# Design review: a nanobody against a Xanthocytophaga response regulatory domain-containing protein

Target, possibly a single domain of the full protein: MNLLLSLRIGALIPQYYQNSTLDLIRKEAKDLIIYDCDNHSDSIIISYAADLLEKSAKAAIIIEMEQEQEVAFPLGQLRLLFTKLIQHTTKILVFTVGTHPAANHILQALPATIQFHNLDNPKQVKQILSFLDRINEQ

Starting nanobody, numbered sequentially rather than by an antibody scheme: QVQLVESGGGLVQPGGSLRLSCAASRSLSDFFSVGWYRQAPGKERESVASHFFDGQILYADSVKGRFTISRDNAKNTVYLQMNSLKPEDTAVYYCTTYDRDTGRFSWGQGTQVTVSS

Predicted complex (target, then binder):
């Protein structure tokens, strides 16, 4: 199975994981496994994300990093998931929005990243789904 | 857009048992996961147990072997069987759902569980 894993690093726990690009992906690829977690996620959420990553054939990883004024937000239990990303570099493609000093070291260990200015563009949907082979595996 | 109503909380002695119920206004099969969170006074909300769409069940380490999550799809109801209760299990327990189609978590109003001598 193919996975879209959406990770958020920010000051506050999100009430939901929504933006125009993710909304389009959810509508166009309802059979795609989509999972969300953040730097405030507990061990159950992170363990399930790691299990999905391990079982996936390909995974697109979207990392949204909130800008901060003074101190980098802690990664929390996302660190454990980042260890799993490094172990699976041949089957993942990472897309980033924003920057985060604590995450920069981990991102340097990944094969390649594609940086977006934001997540509000239909062309981003095509780019993500093209990597996941959604068009060719119908 | 789901309503979740918890029940079954109460006062119980250490070592006792309680069974929580959560009635959902929609089919449980609509959700990527259903589960239970708890929040003790002055602490952050924490996951207790989750039942995922693929049949996987995960527990917090603090409750493994003592708590069991289950569901009855015909009744749109999620249960938490809580055995060998300890004072540190005292919290408000919330039923939760995750809808991957909207990216939305939904929560009930909570039910109080108090474990005290």
């Amino acid at each position: 199975m193919n996975l879209l894993l959406s990770l958020r690093i920010g000051a506050l726990i999100p009430q939901y994981y929504q933006n125009s690009t993710l909304d389009l992906i959810r509508k166009e690829a309802k059979d795609l496994i989509i999972y969300d977690c953040d730097n405030h996620s507990d061990s159950i959420i992170i363990s399930y994300a790691a299990d999905l990553l391990e079982k996936s054939a390909k995974a697109a990883i979207i990392i949204e990093m909130e800008q901060e004024q003074e101190v980098a937000f802690p990664l929390g239990q996302l660190r454990l998931l980042f260890t799993k990303l490094i172990q699976h570099t041949t089957k993942i493609l990472v897309f980033t929005v924003g920057t985060h000093p604590a995450a920069n070291h981990i991102l340097q260990a990944l094969p390649a990243t594609i940086q977006f200015h934001n997540l509000d563009n239909p062309k981003q949907v095509k780019q993500i789904l093209s990597f996941l082979d959604r068009i060719n595996e119908q | 857009q789901v309503q979740l109503v918890e029940s079954g909380g109460g006062l119980v002695q250490p070592g006792g048992s309680l069974r929580l119920s959560c009635a959902a206004s929609r089919s449980l099969s609509d959700f990527f996961s259903v589960g239970w969170y708890r929040q003790a006074p002055g602490k952050e909300r924490e996951s207790v147990a989750s039942h995922f769409f693929d049949g996987q069940i995960l527990y917090a380490d603090s409750v493994k072997g003592r708590f069991t999550i289950s569901r009855d799809n015909a009744k749109n109801t999620v249960y938490l069987q809580m055995n060998s209760l300890k004072p540190e299990d005292t919290a408000v327990y919330y039923c939760t759902t995750y809808d991957r189609d909207t990216g939305r978590f939904s929560w009930g109003q909570g039910t109080q569980v108090t474990v005290s001598s």

All structures here are computer models, and all effects on binding are predicted from them, not measured.

## 1. Phe32Gly, Phe52Trp and Gln56Pro

The binder's Phe32, in CDR1, lies against target Ile33, Tyr35 and Tyr48. In CDR2, Phe52 contacts target Tyr35, Ile44 and Tyr48, while Gln56 leans on Tyr48 and hydrogen-bonds to Asp51. Should the binder carry all three substitutions, its predicted affinity falls sharply.

No reliable complex emerges. Glycine removes a ring, tryptophan enlarges another, and proline constrains the backbone, so any of them could be responsible. The starting design remains the parent.

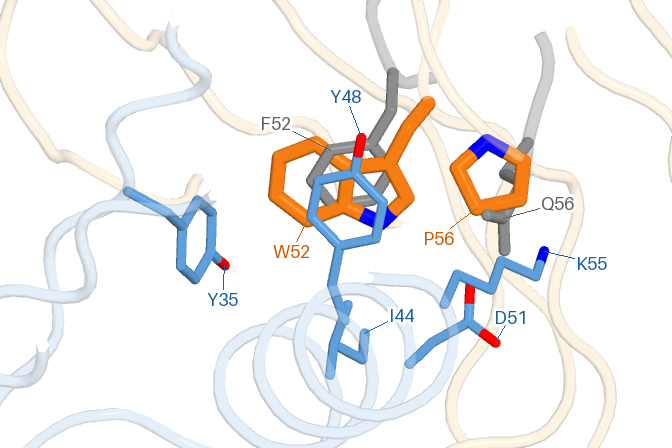
Phe52Trp and Gln56Pro near target Tyr35, Ile44, Tyr48 and Asp51, with old side chains gray, new ones orange and target residues blue. The close-ups each come from a single predicted structure, whose polar contacts are dashed; only those that persist from model to model count as bonds in the text.

## 2. Leu58Ile

Leu58, in the binder's CDR2, rests on Ile44 and Tyr48 of a target helix. The change to isoleucine is predicted to hurt binding badly.

The candidate has no dependable pose and is dropped. Isoleucine keeps the size and hydrophobicity but branches nearer the backbone, and the contacts do not explain so large an effect.

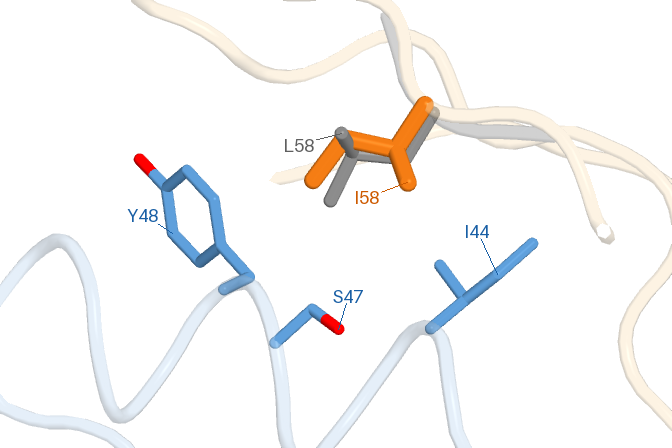
Leu58Ile beside target Ile44, Ser47 and Tyr48.

## 3. Tyr59Arg

The binder's Tyr59, also in CDR2, only grazes target Ile44. With arginine there, modelled binding worsens greatly.

The binder cannot be placed with confidence, and the parent stays. So marginal a contact hardly accounts for this; the tyrosine may instead support the binder's own structure.

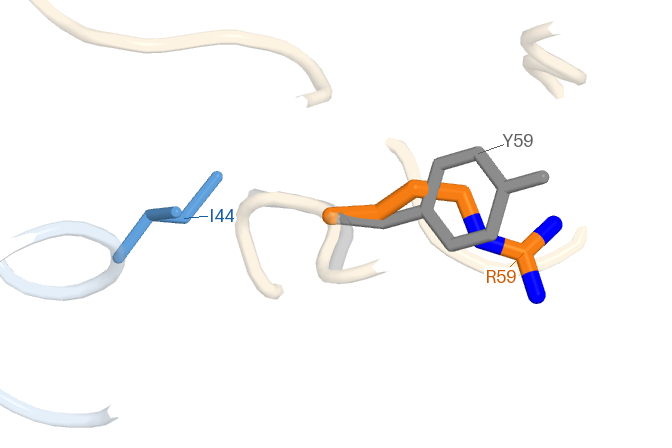
Tyr59Arg next to target Ile44.

## 4. Asp54Val, Gln56Trp and Thr102Leu

Binder Asp54 and Gln56 both touch target Tyr48, and they hydrogen-bond to Tyr48 and Asp51 respectively. Thr102, in CDR3, brushes target Arg26. With these substitutions, affinity is expected to drop steeply.

The pose is uncertain, and none of them is kept. Trading polar side chains for hydrophobic ones may forfeit the CDR2 hydrogen bonds, though the individual effects cannot be separated.

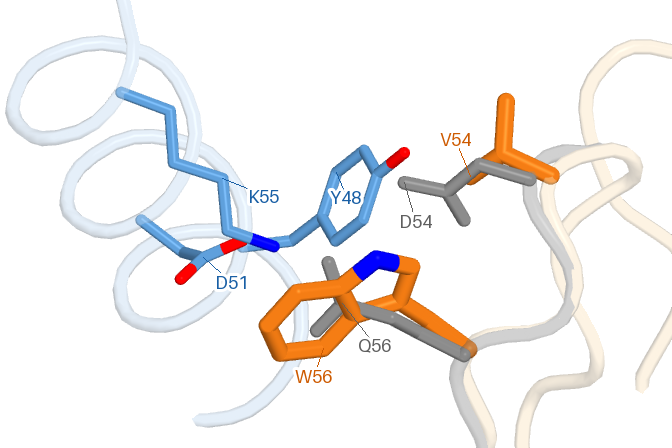
Gln56Trp and Asp54Val, laid onto the parent's pose, near target Tyr48, Asp51 and Lys55.

## 5. Leu58Ile, Tyr59Asn and Tyr98Asn

Binder Leu58 sits against target Ile44 and Tyr48, with Tyr59 at the fringe of Ile44. Tyr98, in CDR3, hydrogen-bonds to Asp36 on a target strand. The combined change is predicted to hurt binding severely.

No convincing complex forms, and the parent is unchanged. Asparagine may be too short to reach Asp36, but Leu58Ile alone already does comparable harm in this parent.

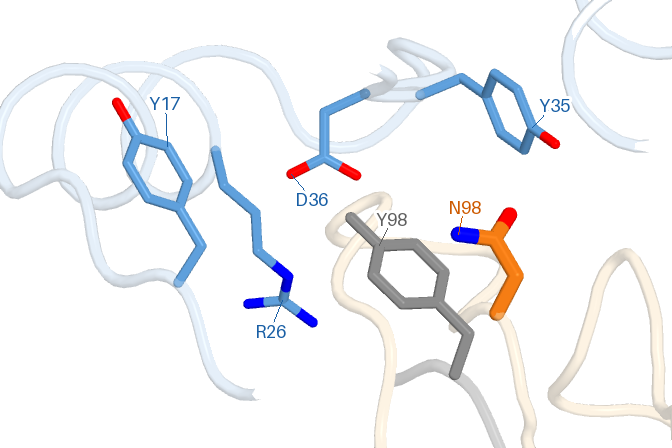
Tyr98Asn among target Tyr17, Arg26, Tyr35 and Asp36.

## 6. Gly103Phe

The binder's Gly103, in CDR3, forms a backbone-to-backbone hydrogen bond with target Tyr17. Computed binding with phenylalanine here is far worse.

The candidate lacks a trustworthy pose and is set aside. The loop may need glycine's flexibility, or there may be no room for a ring so close to the target.

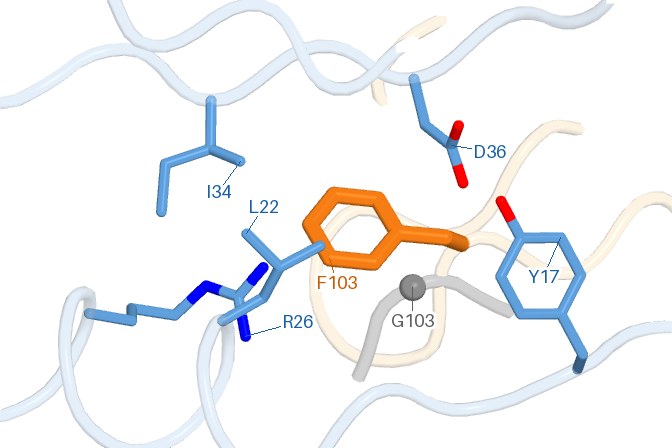
Gly103Phe with target Tyr17, Leu22, Arg26, Ile34 and Asp36.

## 7. Phe32Trp

Binder Phe32 bridges the target's strand, at Ile33 and Tyr35, and its helix, at Tyr48. Should the binder carry tryptophan instead, its predicted affinity falls a long way.

The model gives no firm placement, so the parent stands. The larger indole ring plausibly overfills the space between strand and helix.

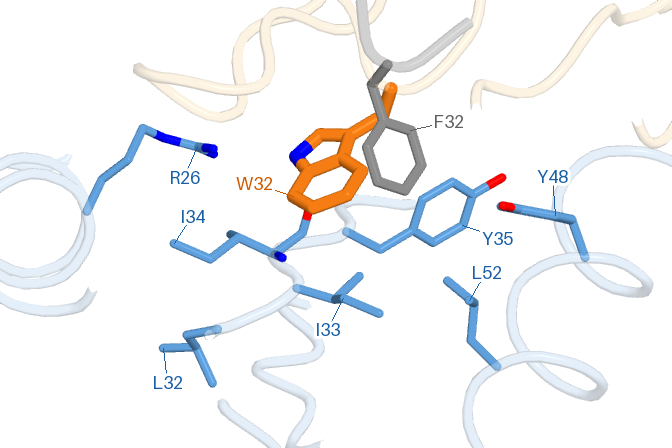
Phe32Trp amid target Ile33, Tyr35, Tyr48 and Leu52.

## 8. Phe32Met, Gln56Lys and Leu58Ile

In the parent, Phe32 touches target Ile33, Tyr35 and Tyr48. Gln56 meets target Tyr48 and hydrogen-bonds to Asp51, and Leu58 covers Ile44 and Tyr48. This three-way change is predicted to help binding, and the candidate becomes the parent.

Met32 retains only the Tyr35 contact. Lys56 lies along Tyr48 and Asp51, forming a salt bridge with the latter, and Ile58 adds target Ser47 to the contacts leucine made. Elsewhere, the binder's own Ser47 loses its backbone hydrogen bond to target Asp42, and binder Phe105 leaves target Tyr17.

The charge pair is an appealing explanation, but no single substitution can be credited. Since Leu58Ile does poorly alone, its effect seems to depend on the accompanying changes.

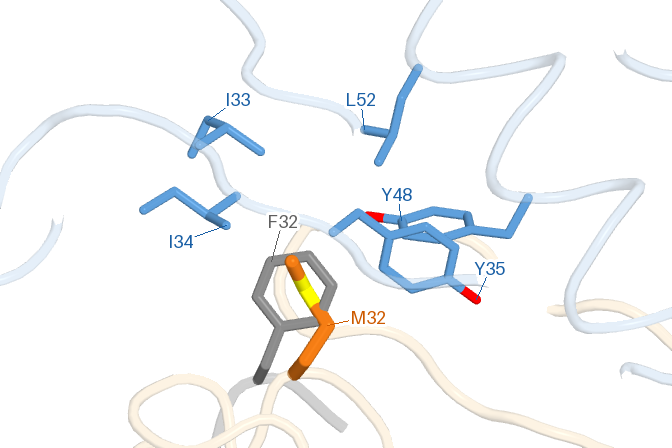
Phe32Met near target Ile33, Tyr35, Tyr48 and Leu52.

## 9. Phe52Leu, Ile58Phe and Asp101Trp

Binder Phe52 and Ile58 share target Ile44 and Tyr48, with Ile58 also reaching target Ser47. Asp101, in CDR3, has a backbone hydrogen bond to target Arg26. Modelled binding with these substitutions worsens markedly.

No credible pose results, and the parent is retained. Moving aromatic bulk from position 52 to 58 may spoil the fit against the helix, although Trp101 could also be at fault.

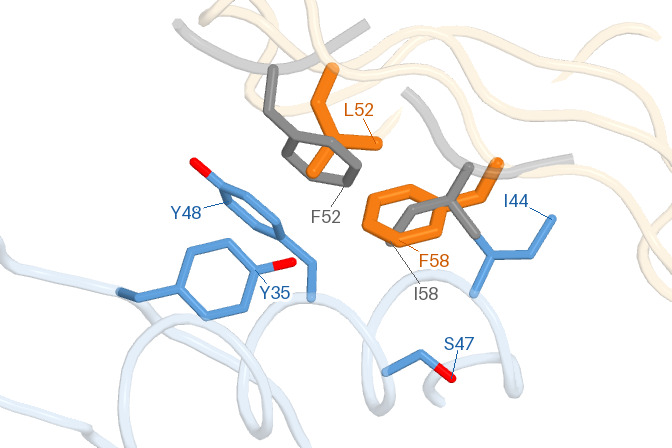
Ile58Phe and Phe52Leu facing target Tyr35, Ile44, Ser47 and Tyr48.

## 10. Met32Phe, Asp54Met and Tyr98Lys

Binder Met32 touches target Tyr35. Asp54 contacts and hydrogen-bonds to target Tyr48, close to the like-charged Asp51. Tyr98 now lies against target Tyr35 and Asp36, hydrogen-bonding to both the backbone and side chain of Asp36. Should the binder carry this set, its expected affinity falls heavily.

The complex is too uncertain to interpret, and the set is discarded. Met54 would remove a possible repulsion but also the hydrogen bond to Tyr48; which substitution matters is unresolved.

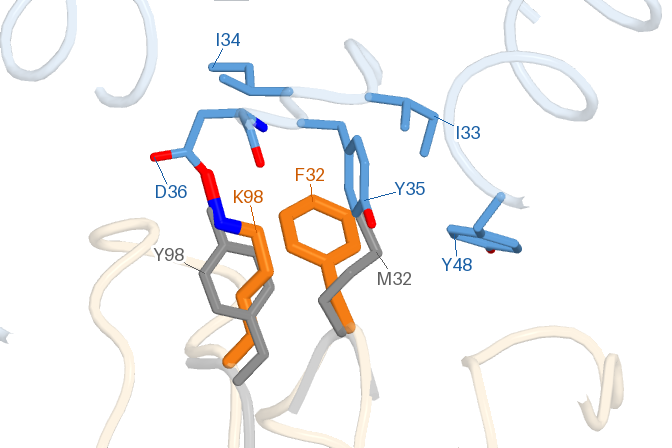
Tyr98Lys and Met32Phe with target Ile33, Tyr35, Asp36 and Tyr48.

## 11. Ile58Val

Binder Ile58 spans target Ile44, Ser47 and Tyr48. The change to valine is predicted to hurt binding considerably.

Val58 reaches only Ile44. Binder Gly103 gains a backbone hydrogen bond with target Tyr17, and Phe105 settles against the same residue, yet these do not compensate. Valine, a carbon smaller, probably leaves the helix poorly covered, so Ile58 stays.

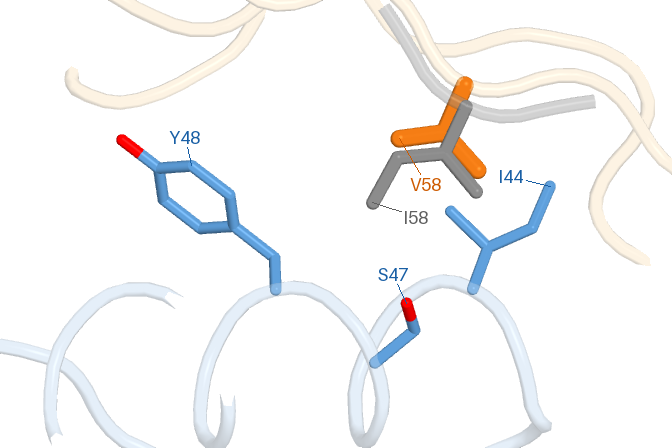
Ile58Val beside target Ile44, Ser47 and Tyr48.

## 12. Ser50Asp, Asp54Glu and Asp101Ser

The binder's Ser50, in CDR2, skims target Ile44. Asp54 hydrogen-bonds to target Tyr48 near Asp51, and the Asp101 backbone hydrogen-bonds to target Arg26. Predicted binding with these substitutions is much worse.

No pose is well supported, and the parent stays. Asp50 would put a charge beside hydrophobic Ile44, and the longer Glu54 might misalign its hydrogen bond, but neither is tested alone.

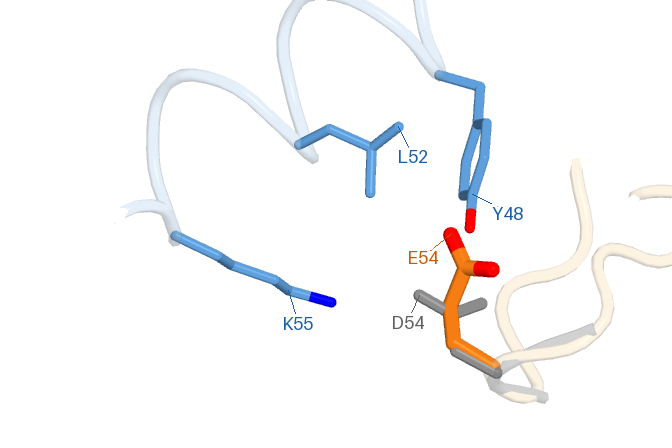
Asp54Glu, laid onto the parent's pose, near target Tyr48, Leu52 and Lys55.

## 13. Phe52Leu, Asp54Ser and Tyr59Leu

Binder Phe52 presses against target Ile44 and Tyr48, Asp54 hydrogen-bonds to Tyr48, and Tyr59 makes only glancing contact with Ile44. With all three replaced, computed affinity drops substantially.

The binding mode is unresolved, and nothing is carried forward. Each new side chain is smaller, which may leave CDR2 too little hold on the helix.

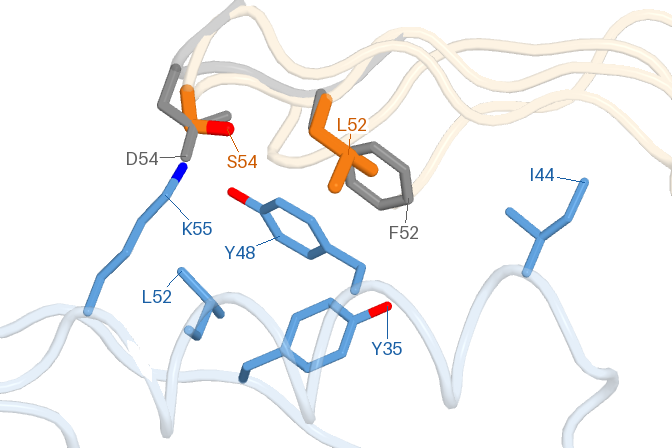
Phe52Leu and Asp54Ser, laid onto the parent's pose, with target Tyr35, Ile44, Tyr48 and Lys55.

## 14. Lys56His, Ile58Trp and Tyr59Asp

Binder Lys56 lies against target Tyr48 and pairs with Asp51. Ile58 contacts target Ile44, Ser47 and Tyr48, while Tyr59 borders Ile44. The change is predicted to hurt binding greatly.

Without a reliable pose, the cause is open. Histidine, shorter and mostly uncharged, is unlikely to keep the salt bridge, and tryptophan may crowd the helix. The parent is kept.

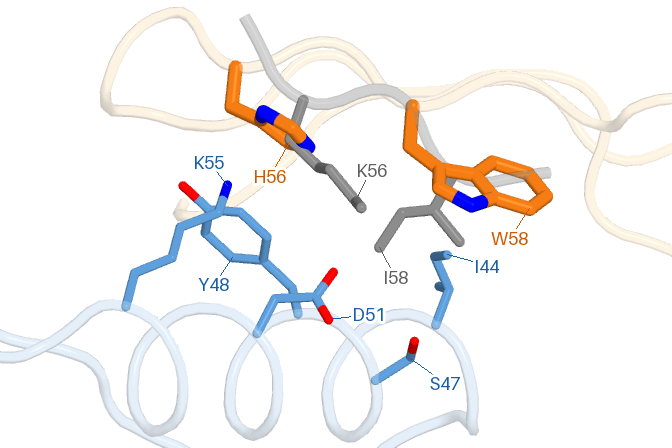
Lys56His and Ile58Trp along target Ile44, Ser47, Tyr48 and Asp51.

## 15. Tyr98Lys

Binder Tyr98 rests against target Tyr35 and Asp36 and hydrogen-bonds to the Asp36 backbone and side chain. Modelled binding with lysine here improves, and the substitution is kept.

Lys98 preserves the Tyr35 contact and the hydrogen bond to the Asp36 backbone, and it forms a salt bridge with the Asp36 carboxylate. Its long chain and terminal charge probably suit this pairing of a ring and an acid. Candidate 10 also contains it, which suggests that the loss there involves Met32Phe, Asp54Met or both.

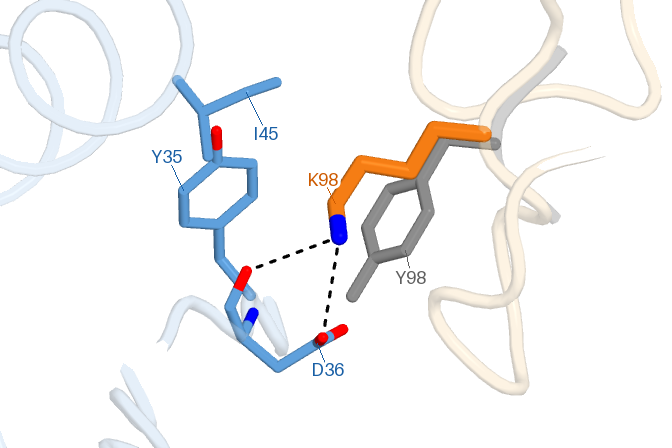
Tyr98Lys with target Tyr35, Asp36 and Ile45.

## The resulting design

Candidate 15 is the best overall, carrying Phe32Met, Gln56Lys, Leu58Ile and Tyr98Lys. Its interface is modelled with confidence, and its predicted binding is far better than the starting design's.

Final sequence: QVQLVESGGGLVQPGGSLRLSCAASRSLSDFMSVGWYRQAPGKERESVASHFFDGKIIYADSVKGRFTISRDNAKNTVYLQMNSLKPEDTAVYYCTTKDRDTGRFSWGQGTQVTVSS

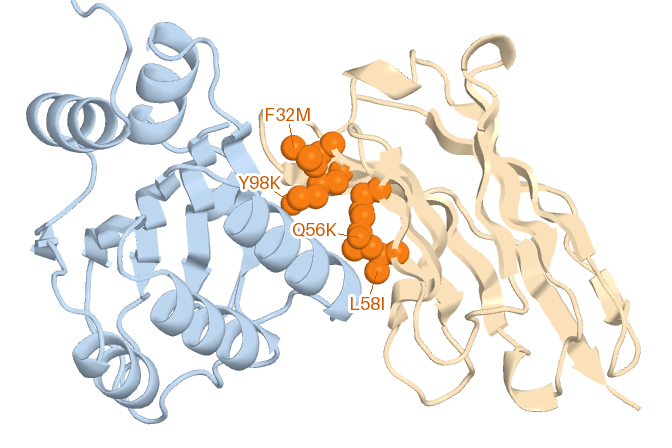
The whole final complex, with the target pale blue, the binder pale orange and side chains that differ from the start as orange spheres.

## What the predictions favor

The predictions favor hydrophobic cover for the target's helix and strand. Binder Phe52 and Ile58 cover target Ile44 and Tyr48, Met32 meets Tyr35, Phe53 meets Ile33, and Phe105 meets Ile45. Fit appears to matter: tryptophan at 32 and valine at 58 are each strongly disfavored, and isoleucine at 58 is favored only in the company of Met32 and Lys56.

The target's acids appear to want long, positive partners: Lys98 for Asp36, supported by a single substitution, and Lys56 for Asp51, supported only in combination. Hydrogen bonds complete the interface, from binder Asp54 to target Tyr48, framework Tyr37 and Ser47 to target Asp42, and the Asp101 backbone to target Arg26.

The models argue against arginine at binder position 59 and a bulky replacement for Gly103. Phe52 and Asp54 are also best left in place, with the caveat that every unfavorable candidate altering them carries other substitutions too.